# Minibinder mutations against a *Phaeodactylibacter* sp. DUF3237 family protein

Target sequence: METRIARTNLDATLQHLFDEEAYLTDITEYGVSWESLVKGKQLPPPQGARFDIAFEGKIFGDKINGKVKGVDYLMARGDGKFILALHATIVTDDGAVIALQEKGIMVQSPDGNGQLYLTMNFSTAYSNYQWINGIQVWGVGTSFLSEGEGRVTISGFVNKFRQLNS

Starting binder: SSDRYEELKEELLEFFAIQMEDWGEDDGGDPDALAEFLRENFEFFEALFRYLASKNGDDFDFDFDFDFL

Here is the predicted structure of the unmutated complex.
Amino acid sequence: METRIARTNLDATLQHLFDEEAYLTDITEYGVSWESLVKGKQLPPPQGARFDIAFEGKIFGDKINGKVKGVDYLMARGDGKFILALHATIVTDDGAVIALQEKGIMVQSPDGNGQLYLTMNFSTAYSNYQWINGIQVWGVGTSFLSEGEGRVTISGFVNKFRQLNS
Amino acid sequence: SSDRYEELKEELLEFFAIQMEDWGEDDGGDPDALAEFLRENFEFFEALFRYLASKNGDDFDFDFDFDFL
Repeated sequence: METRIARTNLDATLQHLFDEEAYLTDITEYGVSWESLVKGKQLPPPQGARFDIAFEGKIFGDKINGKVKGVDYLMARGDGKFILALHATIVTDDGAVIALQEKGIMVQSPDGNGQLYLTMNFSTAYSNYQWINGIQVWGVGTSFLSEGEGRVTISGFVNKFRQLNS
Repeated sequence: SSDRYEELKEELLEFFAIQMEDWGEDDGGDPDALAEFLRENFEFFEALFRYLASKNGDDFDFDFDFDFL
């Protein structure tokens, strides 16, 4: 039996832009304990559980390096899905200030780590970073919520980032 | 494994459905609109799927299938 050629994918269309590492710094609860929920001691109520999760960390890559700080306006839905909605500020090592919005989901695995899937979108008037305003960045990463303060790692990818290719 | 392939596929589909809803699509989006979005960007999403699989130590040699959309 002759095998067919697998469709070639496409590393040329998947451009890595940056990595991010962040730590949770403060949590606002709206009637449900964050600790109890992430440790599996409480299920989300039918209406879901809301949290504001402050975080800070670093972003690093070939074209962008700096500190990131923001808040995830998270909903733990009653069906068990974690819906993420983040607003953050990046201050780059060369002094630019970039607004960052992230939206997506977290899926916890049985081994305690979470898998993150995010859209990431940027806004800035700083001339050195105009290239970032018009691109759709896709983030994937891992959360480690079962120990300590909570930590996440994210890698950001673009489909058609022509400024990175030029 | 094939079980991890199906898990990744379902997670990605769920992510995109939620993103279509957040992008202002009425009523959480038309299933046909999600299918069209994925088809228009299929090479990128297949590459992202392969990246995720490789991070987990898996090496898949098969096409990503959107036919159920």

All structures and binding effects described here are computed rather than measured.

## Trial 1

Relative to the starting design, A47->L/L52->Y seems to strongly disfavor complex formation. In helix 2 of the binder, A47 lies against target L10 and L14, and L52 against target Y117 and V140. Both replacements are larger and may crowd these sites, although the variant has no reliable pose in which to check this.

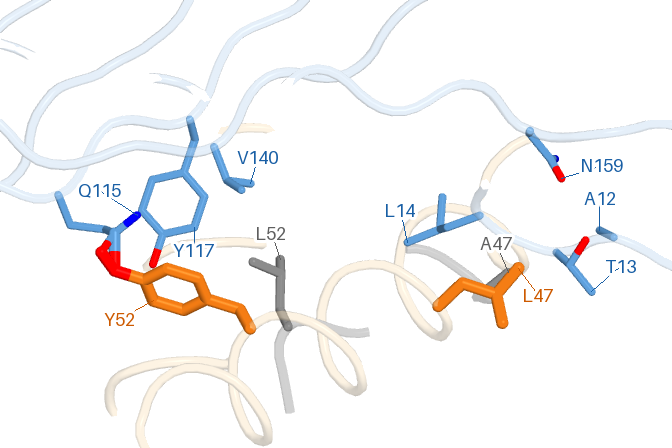
A47->L/L52->Y near target L14, Y117 and V140, with old side chains gray, new ones orange and target residues blue. Throughout, dashed lines are the polar contacts of just the one model drawn; the text counts only contacts that most of the models share.

## Trial 2

The predicted consequence of F37->L/A47->V is weakened binding. Binder F37, in helix 2, rests on target W138, and leucine offers less surface there, while valine adds branched bulk beside target L14. Either could matter, and no dependable complex emerges.

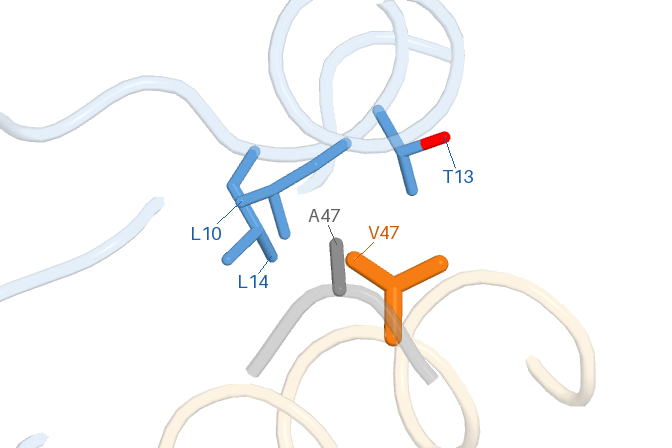
A47->V beside target L10, T13 and L14.

## Trial 3

Probably, F15->W/I18->F leaves the binder holding the target more tightly. Both positions lie in helix 1. Binder W15 keeps the contacts with target Y117, L118 and W138, gives up G104, I105 and T119, and reaches V140. Where binder I18 only grazes target I83 and I105, F18 settles against both and against K103 and G104.

The larger aromatics plausibly cover this mostly nonpolar surface better, outweighing a lost hydrogen bond from binder Q19 to target T119. This variant becomes the working design.

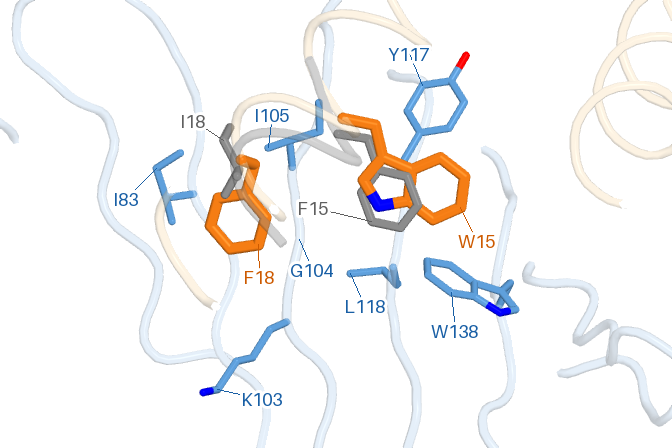
F15->W/I18->F among target I83, I105, Y117 and W138.

## Trial 4

Compared with the working design, F18->S/E40->R appears to strongly disfavor complex formation, and no credible pose results. Serine removes the ring covering target I83 and I105. Binder E40, in helix 2, hydrogen-bonds to target R162 through backbone, so an arginine there might also introduce charge repulsion.

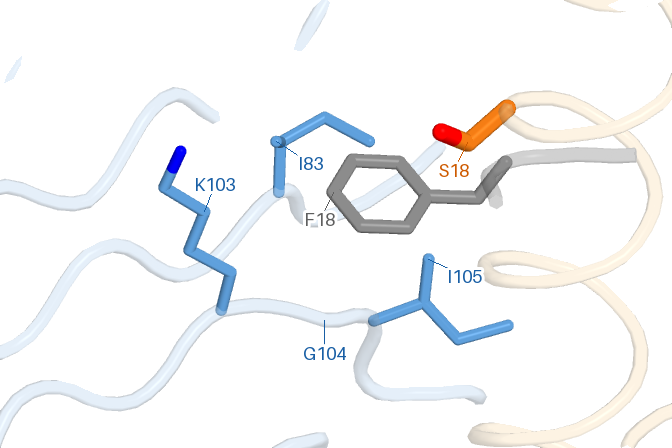
F18->S overlaid on the earlier pose, near target I83, K103 and I105.

## Trial 5

The computed consequence of W15->F/E43->F/Y51->V/L52->W is greatly weakened binding. Binder position 15 reverts to its smaller ring, and E43, which brushes target T13, becomes aromatic. Binder Y51 loses the ring lying on target F157, while L52 grows considerably beside target V140. Without a reliable pose, these effects cannot be separated.

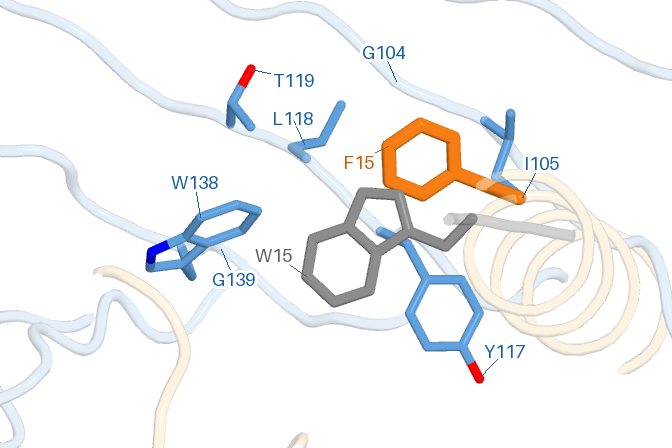
W15->F overlaid on the earlier pose, near target Y117, L118 and W138.

## Trial 6

E11->M/F18->K probably leaves the binder gripping the target far less tightly, and its placement becomes uncertain. Binder E11, in helix 1, contacts target V107 and hydrogen-bonds to Y117, a bond that methionine is poorly suited to keep. Binder K18 would bring positive charge to a largely nonpolar patch adjoining target K103.

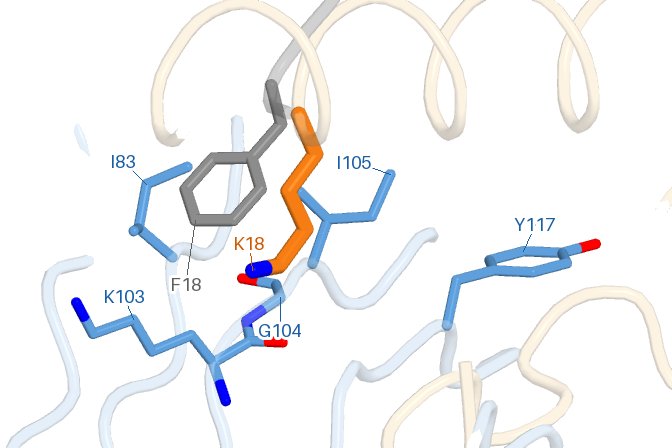
F18->K overlaid on the earlier pose, near target I83, K103 and I105.

## Trial 7

Against the working design, E21->Y/F44->A seems markedly to disfavor association. Binder E21, in helix 1, hardly reaches target R77, whereas F44, in helix 2, spans target L14, W138 and F157 through N159. Losing that broad contact is the likelier cause, though the variant gives no trustworthy pose.

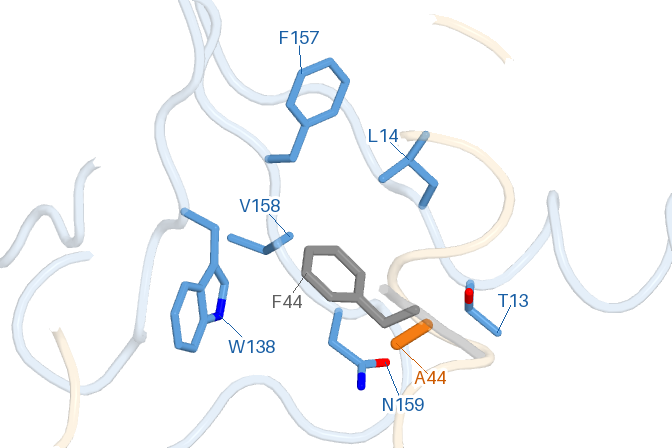
F44->A overlaid on the earlier pose, near target L14, W138 and F157.

## Trial 8

The expected consequence of L8->I/F37->K is weakened binding. Binder L8, in helix 1, skims target Y117, and F37 rests on target W138, but neither replacement maintains contact. Binder Q19 now touches target W138, which apparently does not compensate for the lost nonpolar packing.

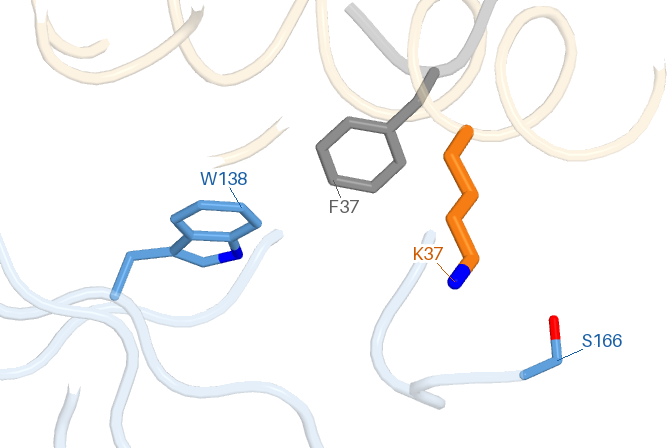
F37->K with target W138 and S166.

## Trial 9

E11->Q/F42->K is predicted to leave the binder bound more tightly. Like the glutamate, binder Q11 contacts target V107 and hydrogen-bonds to Y117, while position 42, in helix 2, stays off the target. The contacts therefore do not explain the gain. A neutral amide may cost less to bury, or lysine may suit the binder's surface. Both mutations enter the working design.

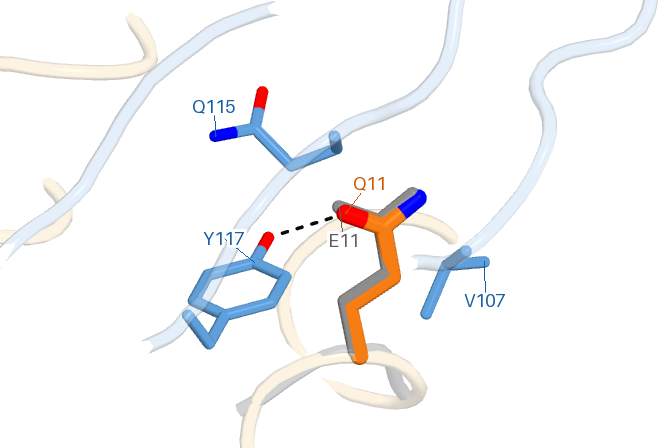
E11->Q beside target V107, Q115 and Y117.

## Trial 10

Relative to the working design, R39->P/E43->A appears to strongly disfavor complex formation. Binder R39 has no persistent target contact, and E43 only brushes target T13. Proline lacks the backbone NH that a helix needs, so distortion of helix 2 could explain why no convincing pose is found.

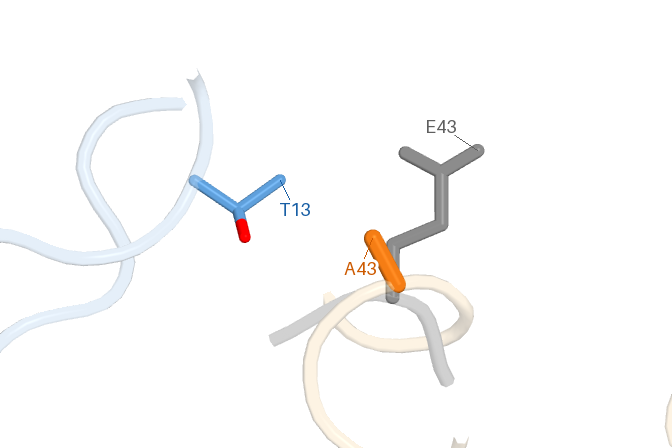
E43->A overlaid on the earlier pose, near target T13.

## Trial 11

The modelled consequence of K9->Q/W23->Q/F44->I/L69->V is strengthened binding. Binder positions 9 and 23, in helix 1, and 69, at the C terminus, make no steady target contact before or after. Binder I44 retains target L14, W138 and N159 but releases T13, F157 and V158.

The pose also shifts. In helix 1, binder L12 gains target Y117, and Q19 contacts target T119 and hydrogen-bonds to W138. In helix 2, binder F37 and F45 leave target W138, and L48 leaves V140. Better seating of helix 1 may underlie the gain, but no single mutation can be credited. All four are carried forward.

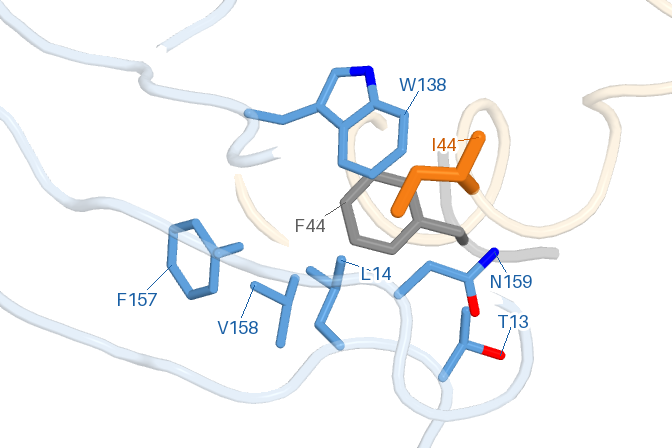
F44->I among target L14, W138, F157 and N159.

## Trial 12

Probably, N41->T/E43->A leaves the binder attached much less tightly, with no well-defined pose. Binder N41, in helix 2, hydrogen-bonds to target R162, and the branched threonine may miss that partner or strain the helix. E43->A also appears in trial 10, so its own contribution cannot be excluded.

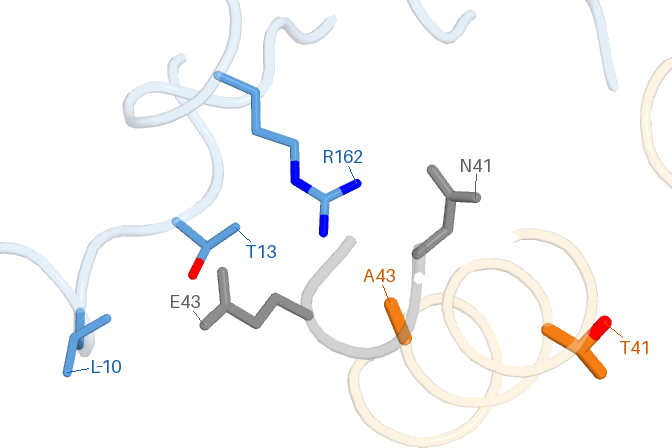
N41->T/E43->A overlaid on the earlier pose, near target T13 and R162.

## Trial 13

Compared with the working design, W15->E/E40->W seems to disfavor complex formation severely. Glutamate would put a charge where binder W15 covers target Y117, L118, W138 and V140, and tryptophan removes an acidic group near target R162. Burying the charge is probably costly, although no reliable pose supports this reading.

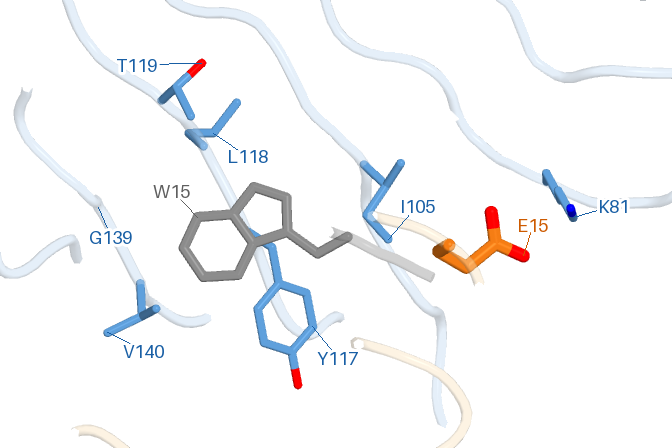
W15->E overlaid on the earlier pose, near target Y117, L118 and V140.

## Trial 14

The predicted consequence of Y5->R/D22->E is essentially preserved binding. In helix 1, binder position 5 stays clear of the target, and E22 keeps the salt bridge that D22 makes with target K103, suggesting that either acid serves. Binder R50 gains a salt bridge to target D11, while I44 loses target L14. The working design is unchanged.

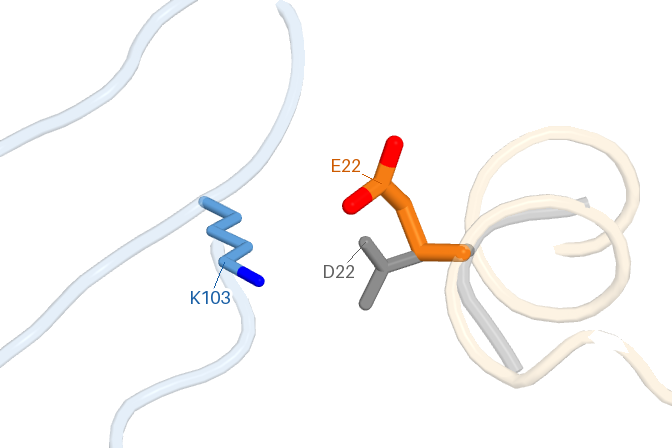
D22->E beside target K103.

## Trial 15

F18->H/I44->A likely leaves the binder holding the target far less tightly, and the complex is not modelled with confidence. Histidine offers a smaller, more polar ring to target I83 and I105, while alanine withdraws bulk from target L14 and W138. Nonpolar packing is thus presumably eroded on both binder helices.

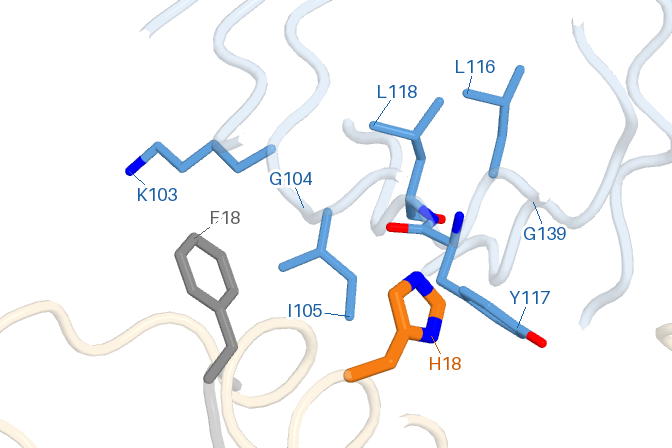
F18->H overlaid on the earlier pose, near target K103, G104 and I105.

## Trial 16

Against the working design, E14->K/D22->E/I44->M/Y51->M appears to strongly disfavor association, yielding no dependable pose. Binder E14, in helix 1, forms a salt bridge with target K81, which lysine would be expected to repel. Flexible methionines replace binder I44 on target W138 and binder Y51 on target V140 and F157. D22->E is the least suspect, given its tolerance in trial 14.

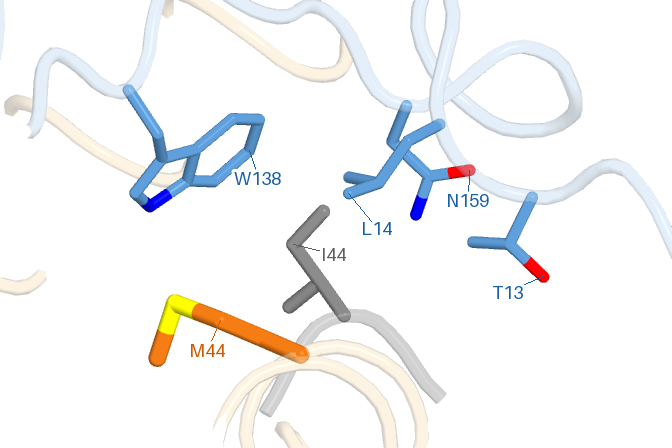
I44->M overlaid on the earlier pose, near target L14, W138 and N159.

## Trial 17

The computed consequence of W15->V/A47->N is greatly weakened binding. Binder V15 still touches target Y117, L118 and W138 but not V140. Binder N47 keeps target L14 and hydrogen-bonds to T13, against which alanine only packs.

The pose moves, and binder F16 gains target W138. However, binder L12 leaves target Y117, E14 no longer packs against target K81, and Q19 loses its hydrogen bond to target W138. Valine may be too small to hold helix 1 in place, though asparagine could also contribute.

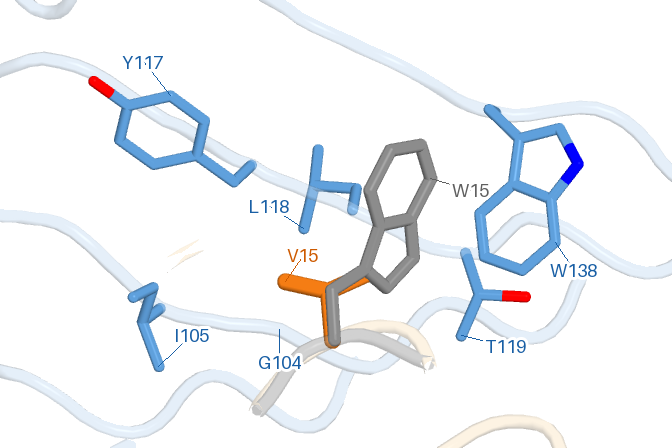
W15->V near target Y117, L118 and W138, with the old binder overlaid on the new pose.

## Trial 18

Probably, Q11->R/E43->M leaves the binder bound much less tightly, with its position unresolved. Arginine is long and charged, and may not fit where binder Q11 meets target V107 and Y117. Binder E43 barely reaches target T13, yet every variant replacing it fares poorly, always alongside other mutations.

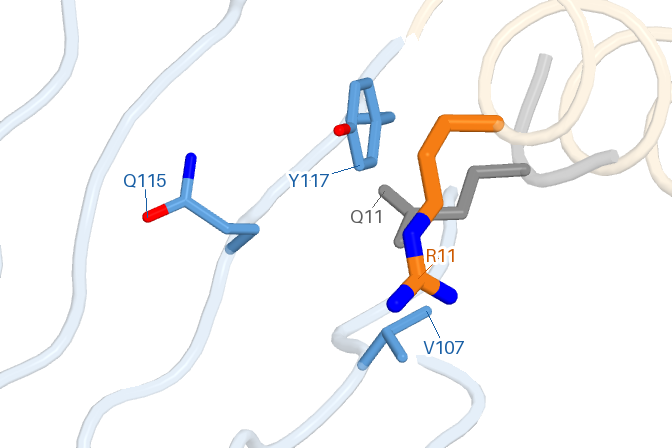
Q11->R beside target V107, Q115 and Y117.

## Final design and target preferences

The best design is that of trial 11, which also carries the mutations of trials 3 and 9. It has a confidently modelled interface and is predicted to bind far better than the starting design.

Final binder: SSDRYEELQEQLLEWFAFQMEDQGEDDGGDPDALAEFLRENKEIFEALFRYLASKNGDDFDFDFDFDFV

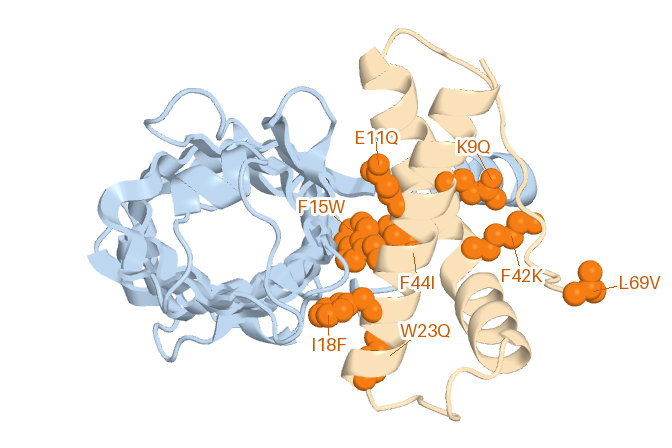
The final complex, with the target pale blue, the binder pale orange and side chains differing from the start as orange spheres.

The predictions favor two helices laid on the target's strands, although no trial isolates a single mutation. Helix 1 of the binder does best with large aromatics: W15 on target Y117, L118, W138 and V140, and F18 on target I83 and K103 through I105. Around them, the favored design has Q11 and Q19 hydrogen-bonding to target Y117 and W138, and acids at 14 and 22 pairing with target K81 and K103.

On helix 2, the predictions favor a substantial hydrophobe such as I44 against target L14 and W138, supported by L48, and a small A47 beside target T13 and L14. Binder Y51 and L52 cover target V140, with Y51 also on F157, while E40 and N41 hydrogen-bond to target R162.

The predictions argue against small or polar residues at binder positions 15 and 18, alanine at 44, and extra bulk at 47 or 52. They also discourage positive charge at 11, 14 or 40, proline within helix 2 and, more tentatively, replacement of E43.